Substitutions in a minibinder against a Nonomuraea septum formation-related protein

A tryptophan on one of the target's strands was the landmark of this site, offering its broad aromatic ring beside a stretch of backbone available for strand pairing. The target was a septum formation-related domain-containing protein from Nonomuraea, possibly a single domain of it, and the binder was a 63-residue miniprotein. All structures and binding outcomes described here were computed, not measured.

Target sequence: MIRSSFAALWVLLSLAGCAGQSALPGSSTRAEPTSAAAPQTPSQQSAIPGSQQFHAAELRPGDCVEPLPQTFMVTVVPCDVPHSAEFATTYVLPEGPWPGADMNRLMENGCLPRMRIKESERDAVGLWGLGPAEDDWPRYRTVYCLAVPPDGRKTTGRVVK

Starting binder sequence: LITVLLATQDQSYIVARKDGKIFFKDEDGLHTFESLEELKKSPLYEKVKRFLDENGVDVELLQ

Computed backbone of the complex, before any changes:
């Protein structure tokens, strides 16, 4: 299974959304949800100043990303803000049949030699790969190679050269 | 480089590997196993397996 197969987990995440918890709104001043006909779809998103969402194909090496992306839509943040990942490079998988169980090894083999990581950091950095789902194959074959702390800590600054 | 196979968006749970070694982060911190065989003998195996299964990741990818 590939990370894009985690899109099937998208369905599970959607089901975990607040479906059963939306109650009829009480009275609300301007500060609260709820006044009107629209069902409550609260999206409490605080944008980090200077952040912007891009498709992964628009990323440039050294772009800092927060939070850890689970899809090809990613949020770029200033690198002096605590962040979960840095974009390093791309790799286009070879034409052929759907890789299936080989996808992770193909992503590793493509990403690892192509990621330009500061030498002092190389042994402490992990690969987070975003690759095509089976449904995208073979029209979409690009892997996006991100550098992450493998213990999930957030960092500031850059490790990508 | 280490390969991160599965991580929650908040990175509270992580499964990663490097050269047959396996790294698992949970609420107790980071755990390391020298092989899939060692992981399978660990009391943590059921927790790791459940996390992988819930997310459609085959445990054999840890090799």
């Amino acid at each position: 299974m590939i990370r894009s197969s985690f899109a099937a987990l998208w369905v599970l995440l959607s089901l975990a959304g607040c479906a059963g918890q939306s109650a009829l709104p009480g009275s609300s001043t301007r500060a609260e949800p709820t006044s009107a006909a629209a069902p409550q779809t609260p999206s409490q998103q605080s944008a980090i100043p200077g952040s912007q969402q891009f498709h992964a194909a628009e990323l440039r090496p050294g772009d800092c990303v927060e939070p850890l992306p689970q899809t090809f839509m990613v949020t770029v943040v200033p690198c002096d803000v605590p962040h979960s990942a840095e974009f390093a490079t791309t790799y286009v998988l070879p034409e052929g049949p759907w890789p299936g169980a080989d996808m992770n090894r193909l992503m590793e083999n493509g990403c690892l030699p192509r990621m330009r990581i500061k030498e002092s950091e190389r042994d402490a950095v992990g690969l987070w790969g975003l690759g095509p789902a089976e449904d995208d194959w073979p029209r979409y074959r690009t892997v996006y190679c991100l550098a992450v702390p493998p213990d999930g800590r957030k960092t500031t600054g850059r490790v990508v050269k | 480089l280490i390969t991160v196979l599965l991580a929650t968006q908040d990175q509270s749970y992580i499964v990663a590997r490097k050269d047959g070694k396996i790294f698992f982060k949970d609420e107790d911190g980071l755990h390391t196993f020298e092989s899939l065989e060692e992981l399978k003998k660990s009391p943590l195996y059921e927790k790791v397996k459940r996390f992988l299964d819930e997310n459609g990741v085959d445990v054999e990818l840890l090799q």

In the starting model, binder I2 and V4 formed backbone hydrogen bonds with target L127, while binder V4 and A7 rested against the tryptophan, W128. Binder T3 and R17 engaged target E108, and binder Q9 and Q11 reached the target loop from P67 to Q70. Each design was made from, and compared with, the best one so far, called the parent.

1. The first design substituted I to L at position 2. Binder I2, in the N-terminal loop, lay against target P150 and made backbone hydrogen bonds with V125 and L127. Predicted affinity decreased sharply, and no reliable binding arrangement emerged. Isoleucine branches at the beta carbon and restricts the backbone more than leucine does, so the substitution may have loosened the segment that paired with the target.

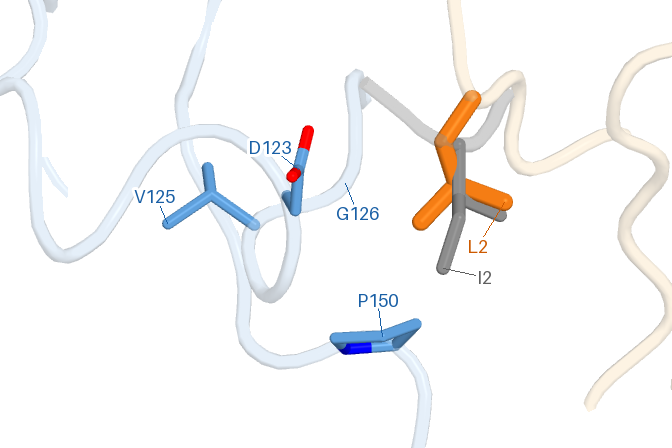
I to L at position 2, overlaid on the parent's pose, with the old side chain gray, the new one orange and target V125, G126 and P150 blue. Each close-up shows one of several predicted models, with close polar atoms joined by dashes; the text follows the consensus of the predictions, so the two can differ.

2. L to D at position 5 altered a first-strand residue that only grazed target R3, N104 and W128. This was a much poorer predicted binder, which could not be placed with confidence. Aspartate is a poor strand former and costly to shield from water, and either property could matter even where direct contact is light.

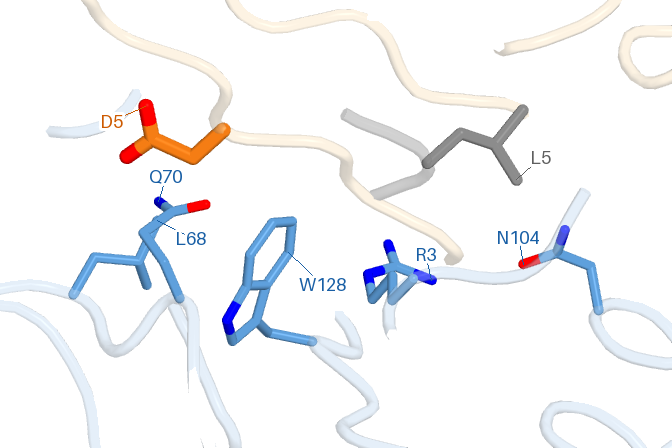
L to D at position 5, overlaid on the parent's pose near target R3, N104 and W128.

3. Two substitutions came together, V to L at position 4 and L to Y at position 5. Binder V4 paired with the backbone of target L127 and leaned on W128, while binder L5 made only glancing contacts. The modelled interface deteriorated severely, leaving no dependable pose. Larger side chains may have crowded the paired strands, although neither substitution could be blamed individually.

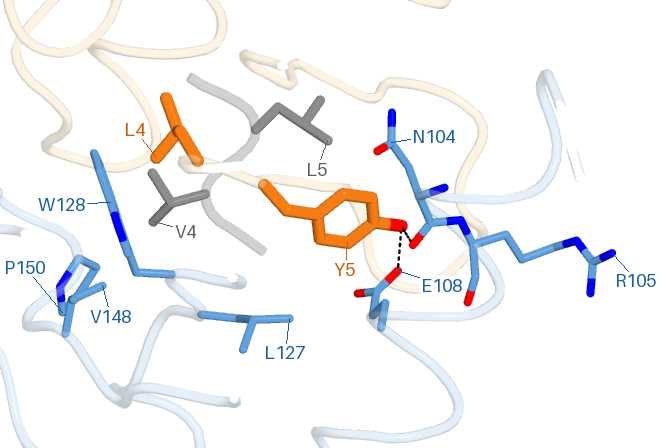
V to L at position 4 and L to Y at position 5, with target N104, L127, W128 and P150.

4. Q to V at position 11 replaced a loop glutamine that sat against target L68 and G152 and hydrogen-bonded to S84. The substitution was expected to hurt greatly, and the binder's placement became uncertain. Valine has neither the reach nor the amide of glutamine, so it probably could not maintain the link to target S84.

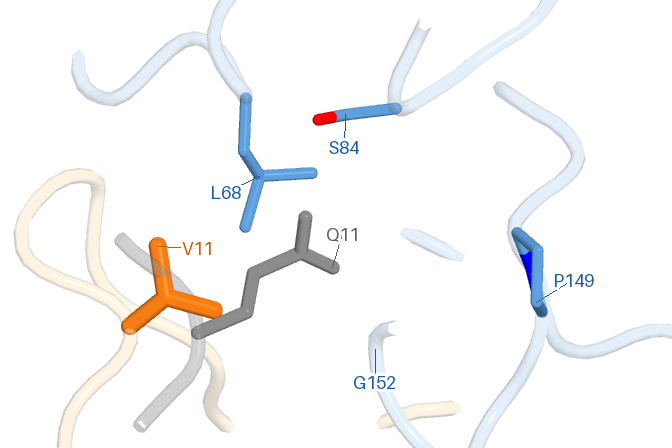
Q to V at position 11, overlaid on the parent's pose beside target L68, S84 and G152.

5. The next design carried T to K at position 3, where the binder's threonine both touched and hydrogen-bonded to target E108. Predicted affinity fell steeply, with no convincing complex. Lysine might seem a natural partner for glutamate, but a short, strand-favoring side chain holding a hydroxyl in place apparently suited this spot better than a charge on a flexible tether.

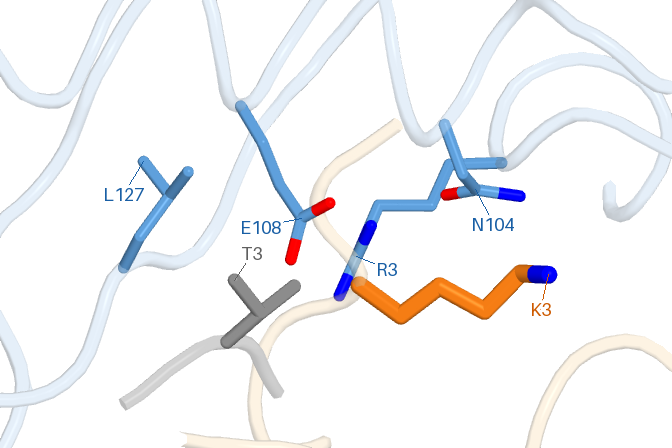
T to K at position 3, overlaid on the parent's pose near target N104, E108 and L127.

6. L to F at position 6 was combined with K to N at position 25. Binder L6 brushed target W128, and binder K25, on the third strand, hydrogen-bonded to the backbone of target D151. The result was a far poorer predicted binder without a trustworthy pose. Asparagine may have fallen short of D151, or the phenyl ring may have fitted badly near W128; the pair did not separate these possibilities.

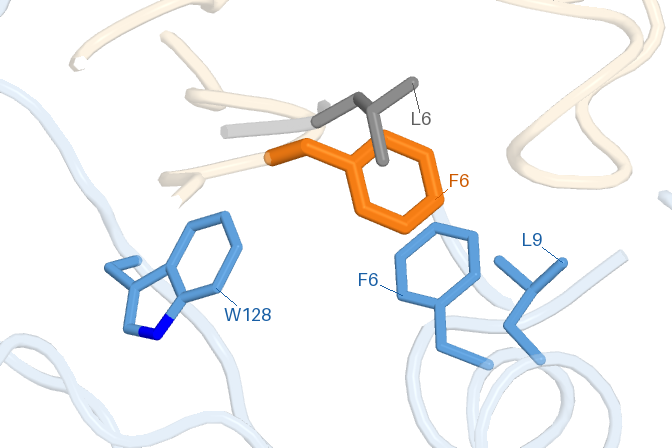
L to F at position 6, overlaid on the parent's pose with target F6, L9 and W128.

7. L to A at position 6 was combined with A to S at position 7. Binder L6 lightly touched target W128, while binder A7 rested on that ring and made a backbone hydrogen bond to target Q70. Predicted affinity increased, and this design became the parent. Both positions kept their contacts, and binder Q9 gained a hydrogen bond to the backbone of target L68. The substitutions may have let the following loop settle closer, but neither could take the credit alone.

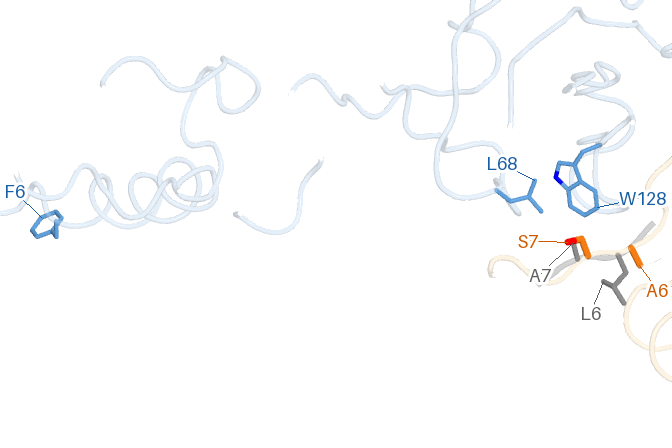
L to A at position 6 and A to S at position 7, with target F6, L68 and W128.

8. This design substituted L to V at position 1 and R to E at position 17. Binder L1 nestled among target L112, M115, R122 and V125, and binder R17, on the second strand, formed a salt bridge with target E108. Together the substitutions were expected to hurt badly, and no binding mode was well supported. Charge repulsion from E108 was a plausible cause, as was a shorter side chain in the nonpolar patch.

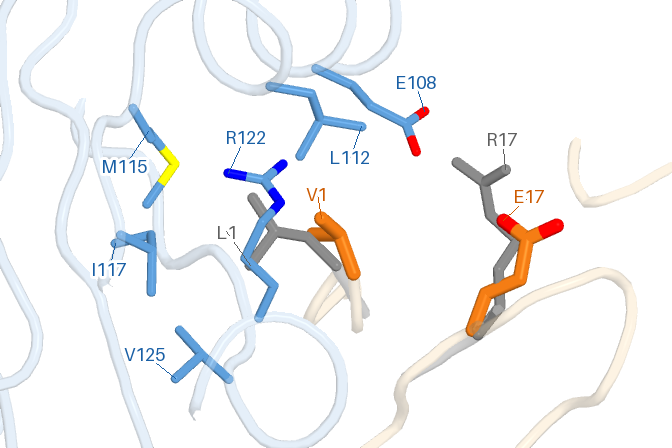
L to V at position 1 and R to E at position 17, overlaid on the parent's pose near target E108, L112, M115 and V125.

9. Histidine entered twice, as T to H at position 8 and I to H at position 14. Binder T8, in a loop, skimmed target L68 and Q70, while binder I14, on the second strand, lay against target D151. The modelled interface deteriorated markedly. H8 remained peripheral, and H14 contacted target D151 and G152 and hydrogen-bonded to the backbone of P150. However, the binder shifted and its L1 lost target R122, suggesting that the local gains came at the expense of the overall fit.

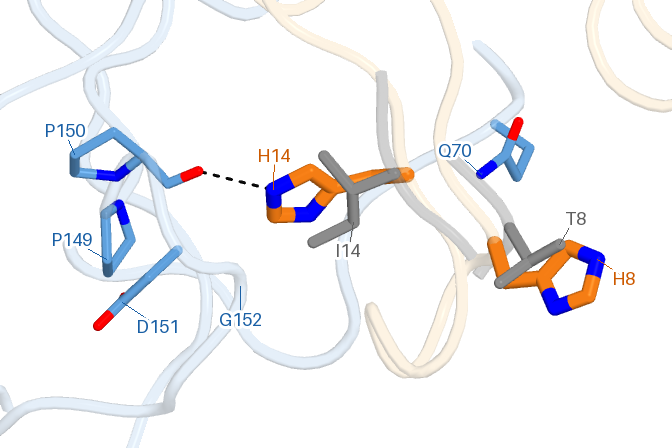
T to H at position 8 and I to H at position 14, with target Q70, P150, D151 and G152.

10. Q to G at position 11 accompanied L to E at position 61. Binder Q11 engaged target L68, S84 and G152, and binder L61, in the C-terminal loop, rested on target N104 and R105. Predicted affinity decreased greatly. E61 hydrogen-bonded to N104, but G11 kept only a faint contact with G152. The pose moved, binder L1 lost target M115 and R122, and binder Q9 lost its bond to target L68. Glycine may have removed an anchor and slackened its loop, though this design alone could not establish that.

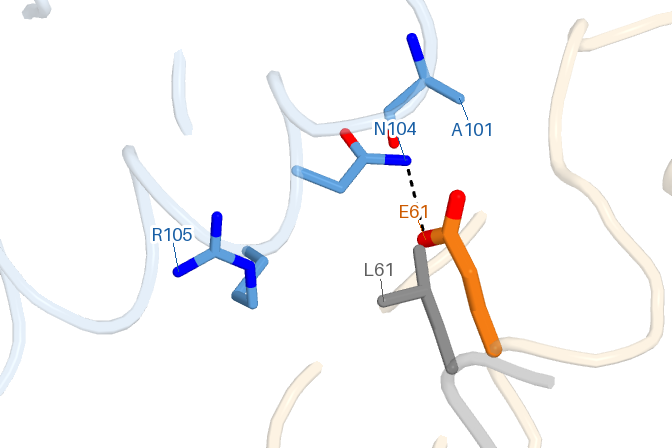
L to E at position 61, with target A101, N104 and R105.

11. S to W at position 7 changed the serine that lay on target W128 and bonded through its backbone to target Q70. The design was a much poorer predicted binder and had no credible docked arrangement. Two tryptophans can stack, but there was probably too little room here for a second ring system.

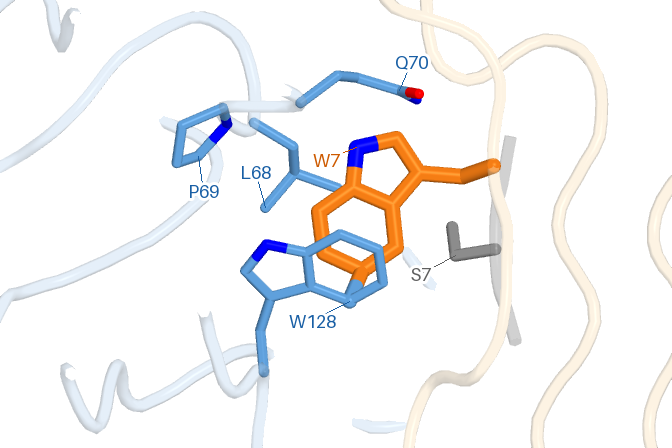
S to W at position 7, with target L68, Q70 and W128.

12. L to V at position 1 was paired with V to I at position 4. In the parent, binder L1 touched target L112, M115, R122 and V125, while binder V4 paired with target L127 and touched W128 and P150. A large decrease in predicted affinity followed. V1 kept L112 and V125 and added target G126, but lost M115 and R122. I4 retained its contacts and added packing against target L127 and V148, while a salt bridge from binder K18 to target D123 disappeared. Lost reach at position 1 or crowding at position 4 could have been responsible.

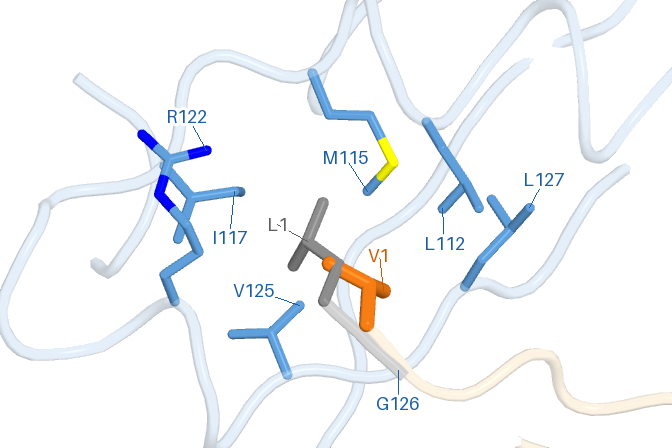
L to V at position 1, with target L112, M115, R122 and V125.

13. I to V at position 14 removed one carbon from the side chain resting on target D151. The modelled interface deteriorated substantially. V14 only grazed target P150 and G152, and binder L1 lost contact with target M115. Since the histidine-containing design had also disturbed L1, isoleucine's particular shape may have helped to seat the whole binder.

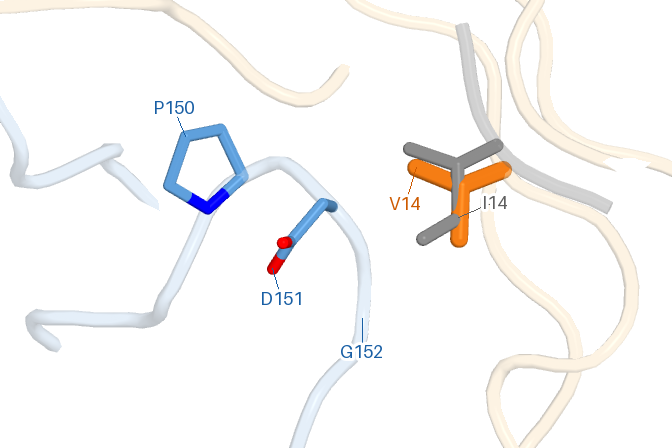
I to V at position 14, with target P150, D151 and G152.

14. S to D at position 7 put a carboxylate where the binder's serine met target W128 and Q70. This was expected to hurt considerably, and the prediction gave no secure placement. A negative charge pressed against an aromatic face would probably give up water without gaining a suitable partner.

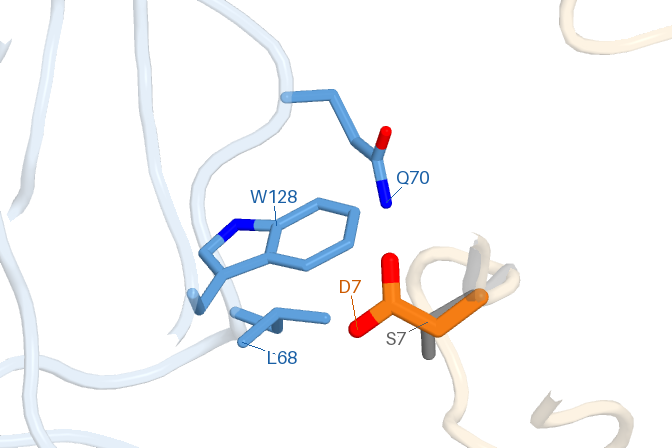
S to D at position 7, overlaid on the parent's pose beside target L68, Q70 and W128.

15. I to P at position 2 replaced the residue that touched target P150 and made backbone hydrogen bonds with V125 and L127. The modelled interface improved, and the proline was carried forward in a new parent. P2 kept the L127 bond and the P150 contact and also lay against target G126. The V125 bond was lost, consistent with proline's lack of an amide hydrogen, and so was the salt bridge from binder K18 to target D123. Backbone restraint may have outweighed these losses, which would fit the order of proline, then isoleucine, then leucine.

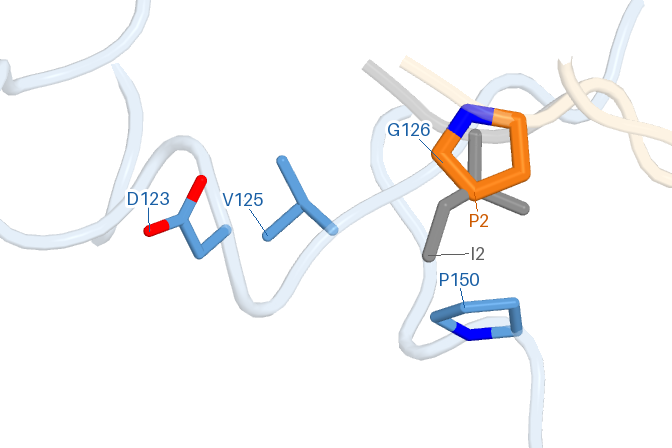
I to P at position 2, with target D123, V125, G126 and P150.

16. T to E at position 8 came with L to T at position 61. Binder T8 brushed target L68 and Q70, and binder L61 leaned on target N104 in this parent. Predicted affinity was essentially unchanged, so the parent was retained. E8 stayed at the fringe and T61 still touched N104, suggesting that neither substitution added or removed anything important.

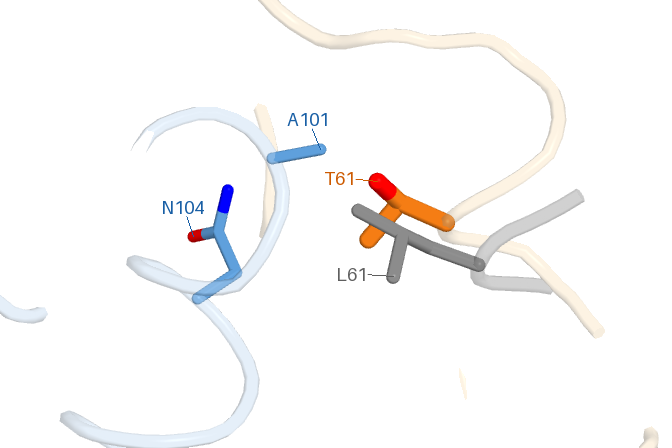
L to T at position 61, with target A101 and N104.

17. S to R at position 7 exchanged the serine beside target W128 and Q70 for a long cationic residue. Predicted affinity dropped sharply. R7 contacted target L68 and W128 but lost the backbone bond to Q70. Binder Q9 and Q11 gained hydrogen bonds to target Q70 and the G152 backbone, respectively, while binder P2, V4 and Q9 lost their respective contacts with target G126, P150 and P67. Taken with tryptophan and aspartate, this pointed to a position suited to small, uncharged residues.

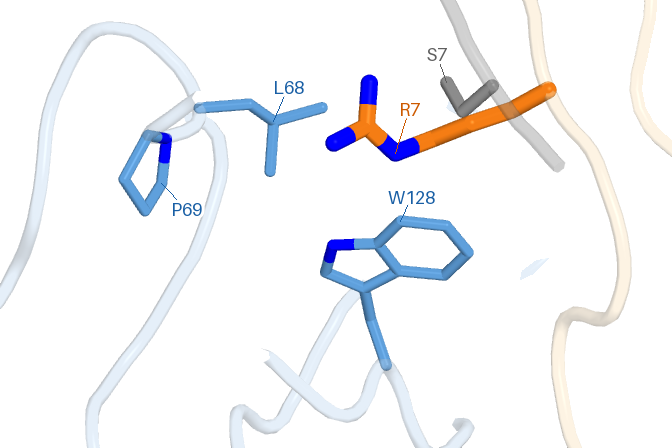
S to R at position 7, with target L68, P69 and W128.

18. L to E at position 61 was made alone, replacing the leucine against target N104. The design was a better predicted binder and became the parent. E61 hydrogen-bonded to N104, although binder P2 lost target G126 and binder V4 lost target P150. The new bond, which neither leucine nor threonine had made, was the likely benefit. This also implicated the glycine at position 11 in design 10, with the caveat that the two parents differed at position 2.

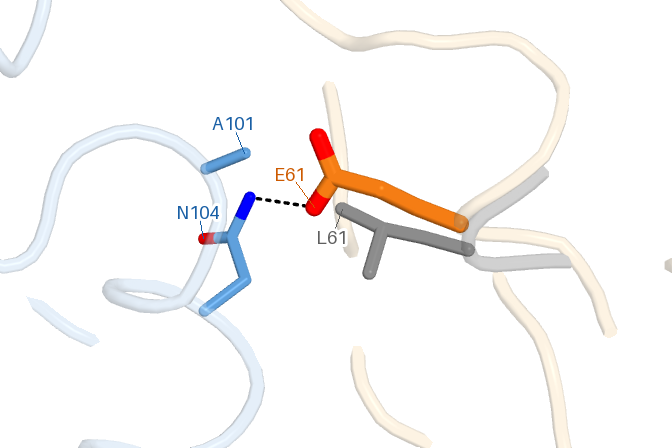
L to E at position 61, with target A101 and N104.

Design 18 ranked highest overall, with a confidently modelled interface and far better predicted binding than the start. It carried I to P at position 2, L to A at position 6, A to S at position 7 and L to E at position 61.

Final binder sequence: LPTVLASTQDQSYIVARKDGKIFFKDEDGLHTFESLEELKKSPLYEKVKRFLDENGVDVEELQ

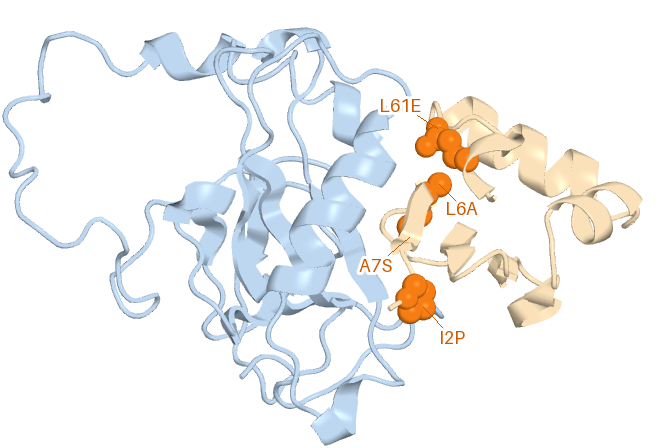
The whole final complex, with the target pale blue, the binder pale orange and the side chains that differ from the start as orange spheres.

The predictions favored a binder whose N-terminal segment paired with the backbone of target L127 and presented compact side chains to W128. On the binder, that meant leucine at position 1 for target L112 and V125, a rigid proline at 2, threonine at 3 for target E108, valine at 4 and leucine at 5. Alanine at 6 and serine at 7 were favored as a pair. Around this core, the preferred design used glutamines at 9 and 11 for the target's L68 loop and S84, isoleucine at 14 against target D151, and glutamate at 61 for target N104. It also kept binder R17 and K25, partners of target E108 and D151, though neither was varied alone.

The predictions disfavored bulk or charge at binder position 7, leucine at 2, lysine at 3, aspartate at 5, and shorter side chains at 11 or 14. Designs that shortened position 1 or enlarged position 4 also fared poorly, always alongside another substitution. Extra local contacts were not enough to raise predicted affinity in designs that disturbed the seating of the N-terminal segment.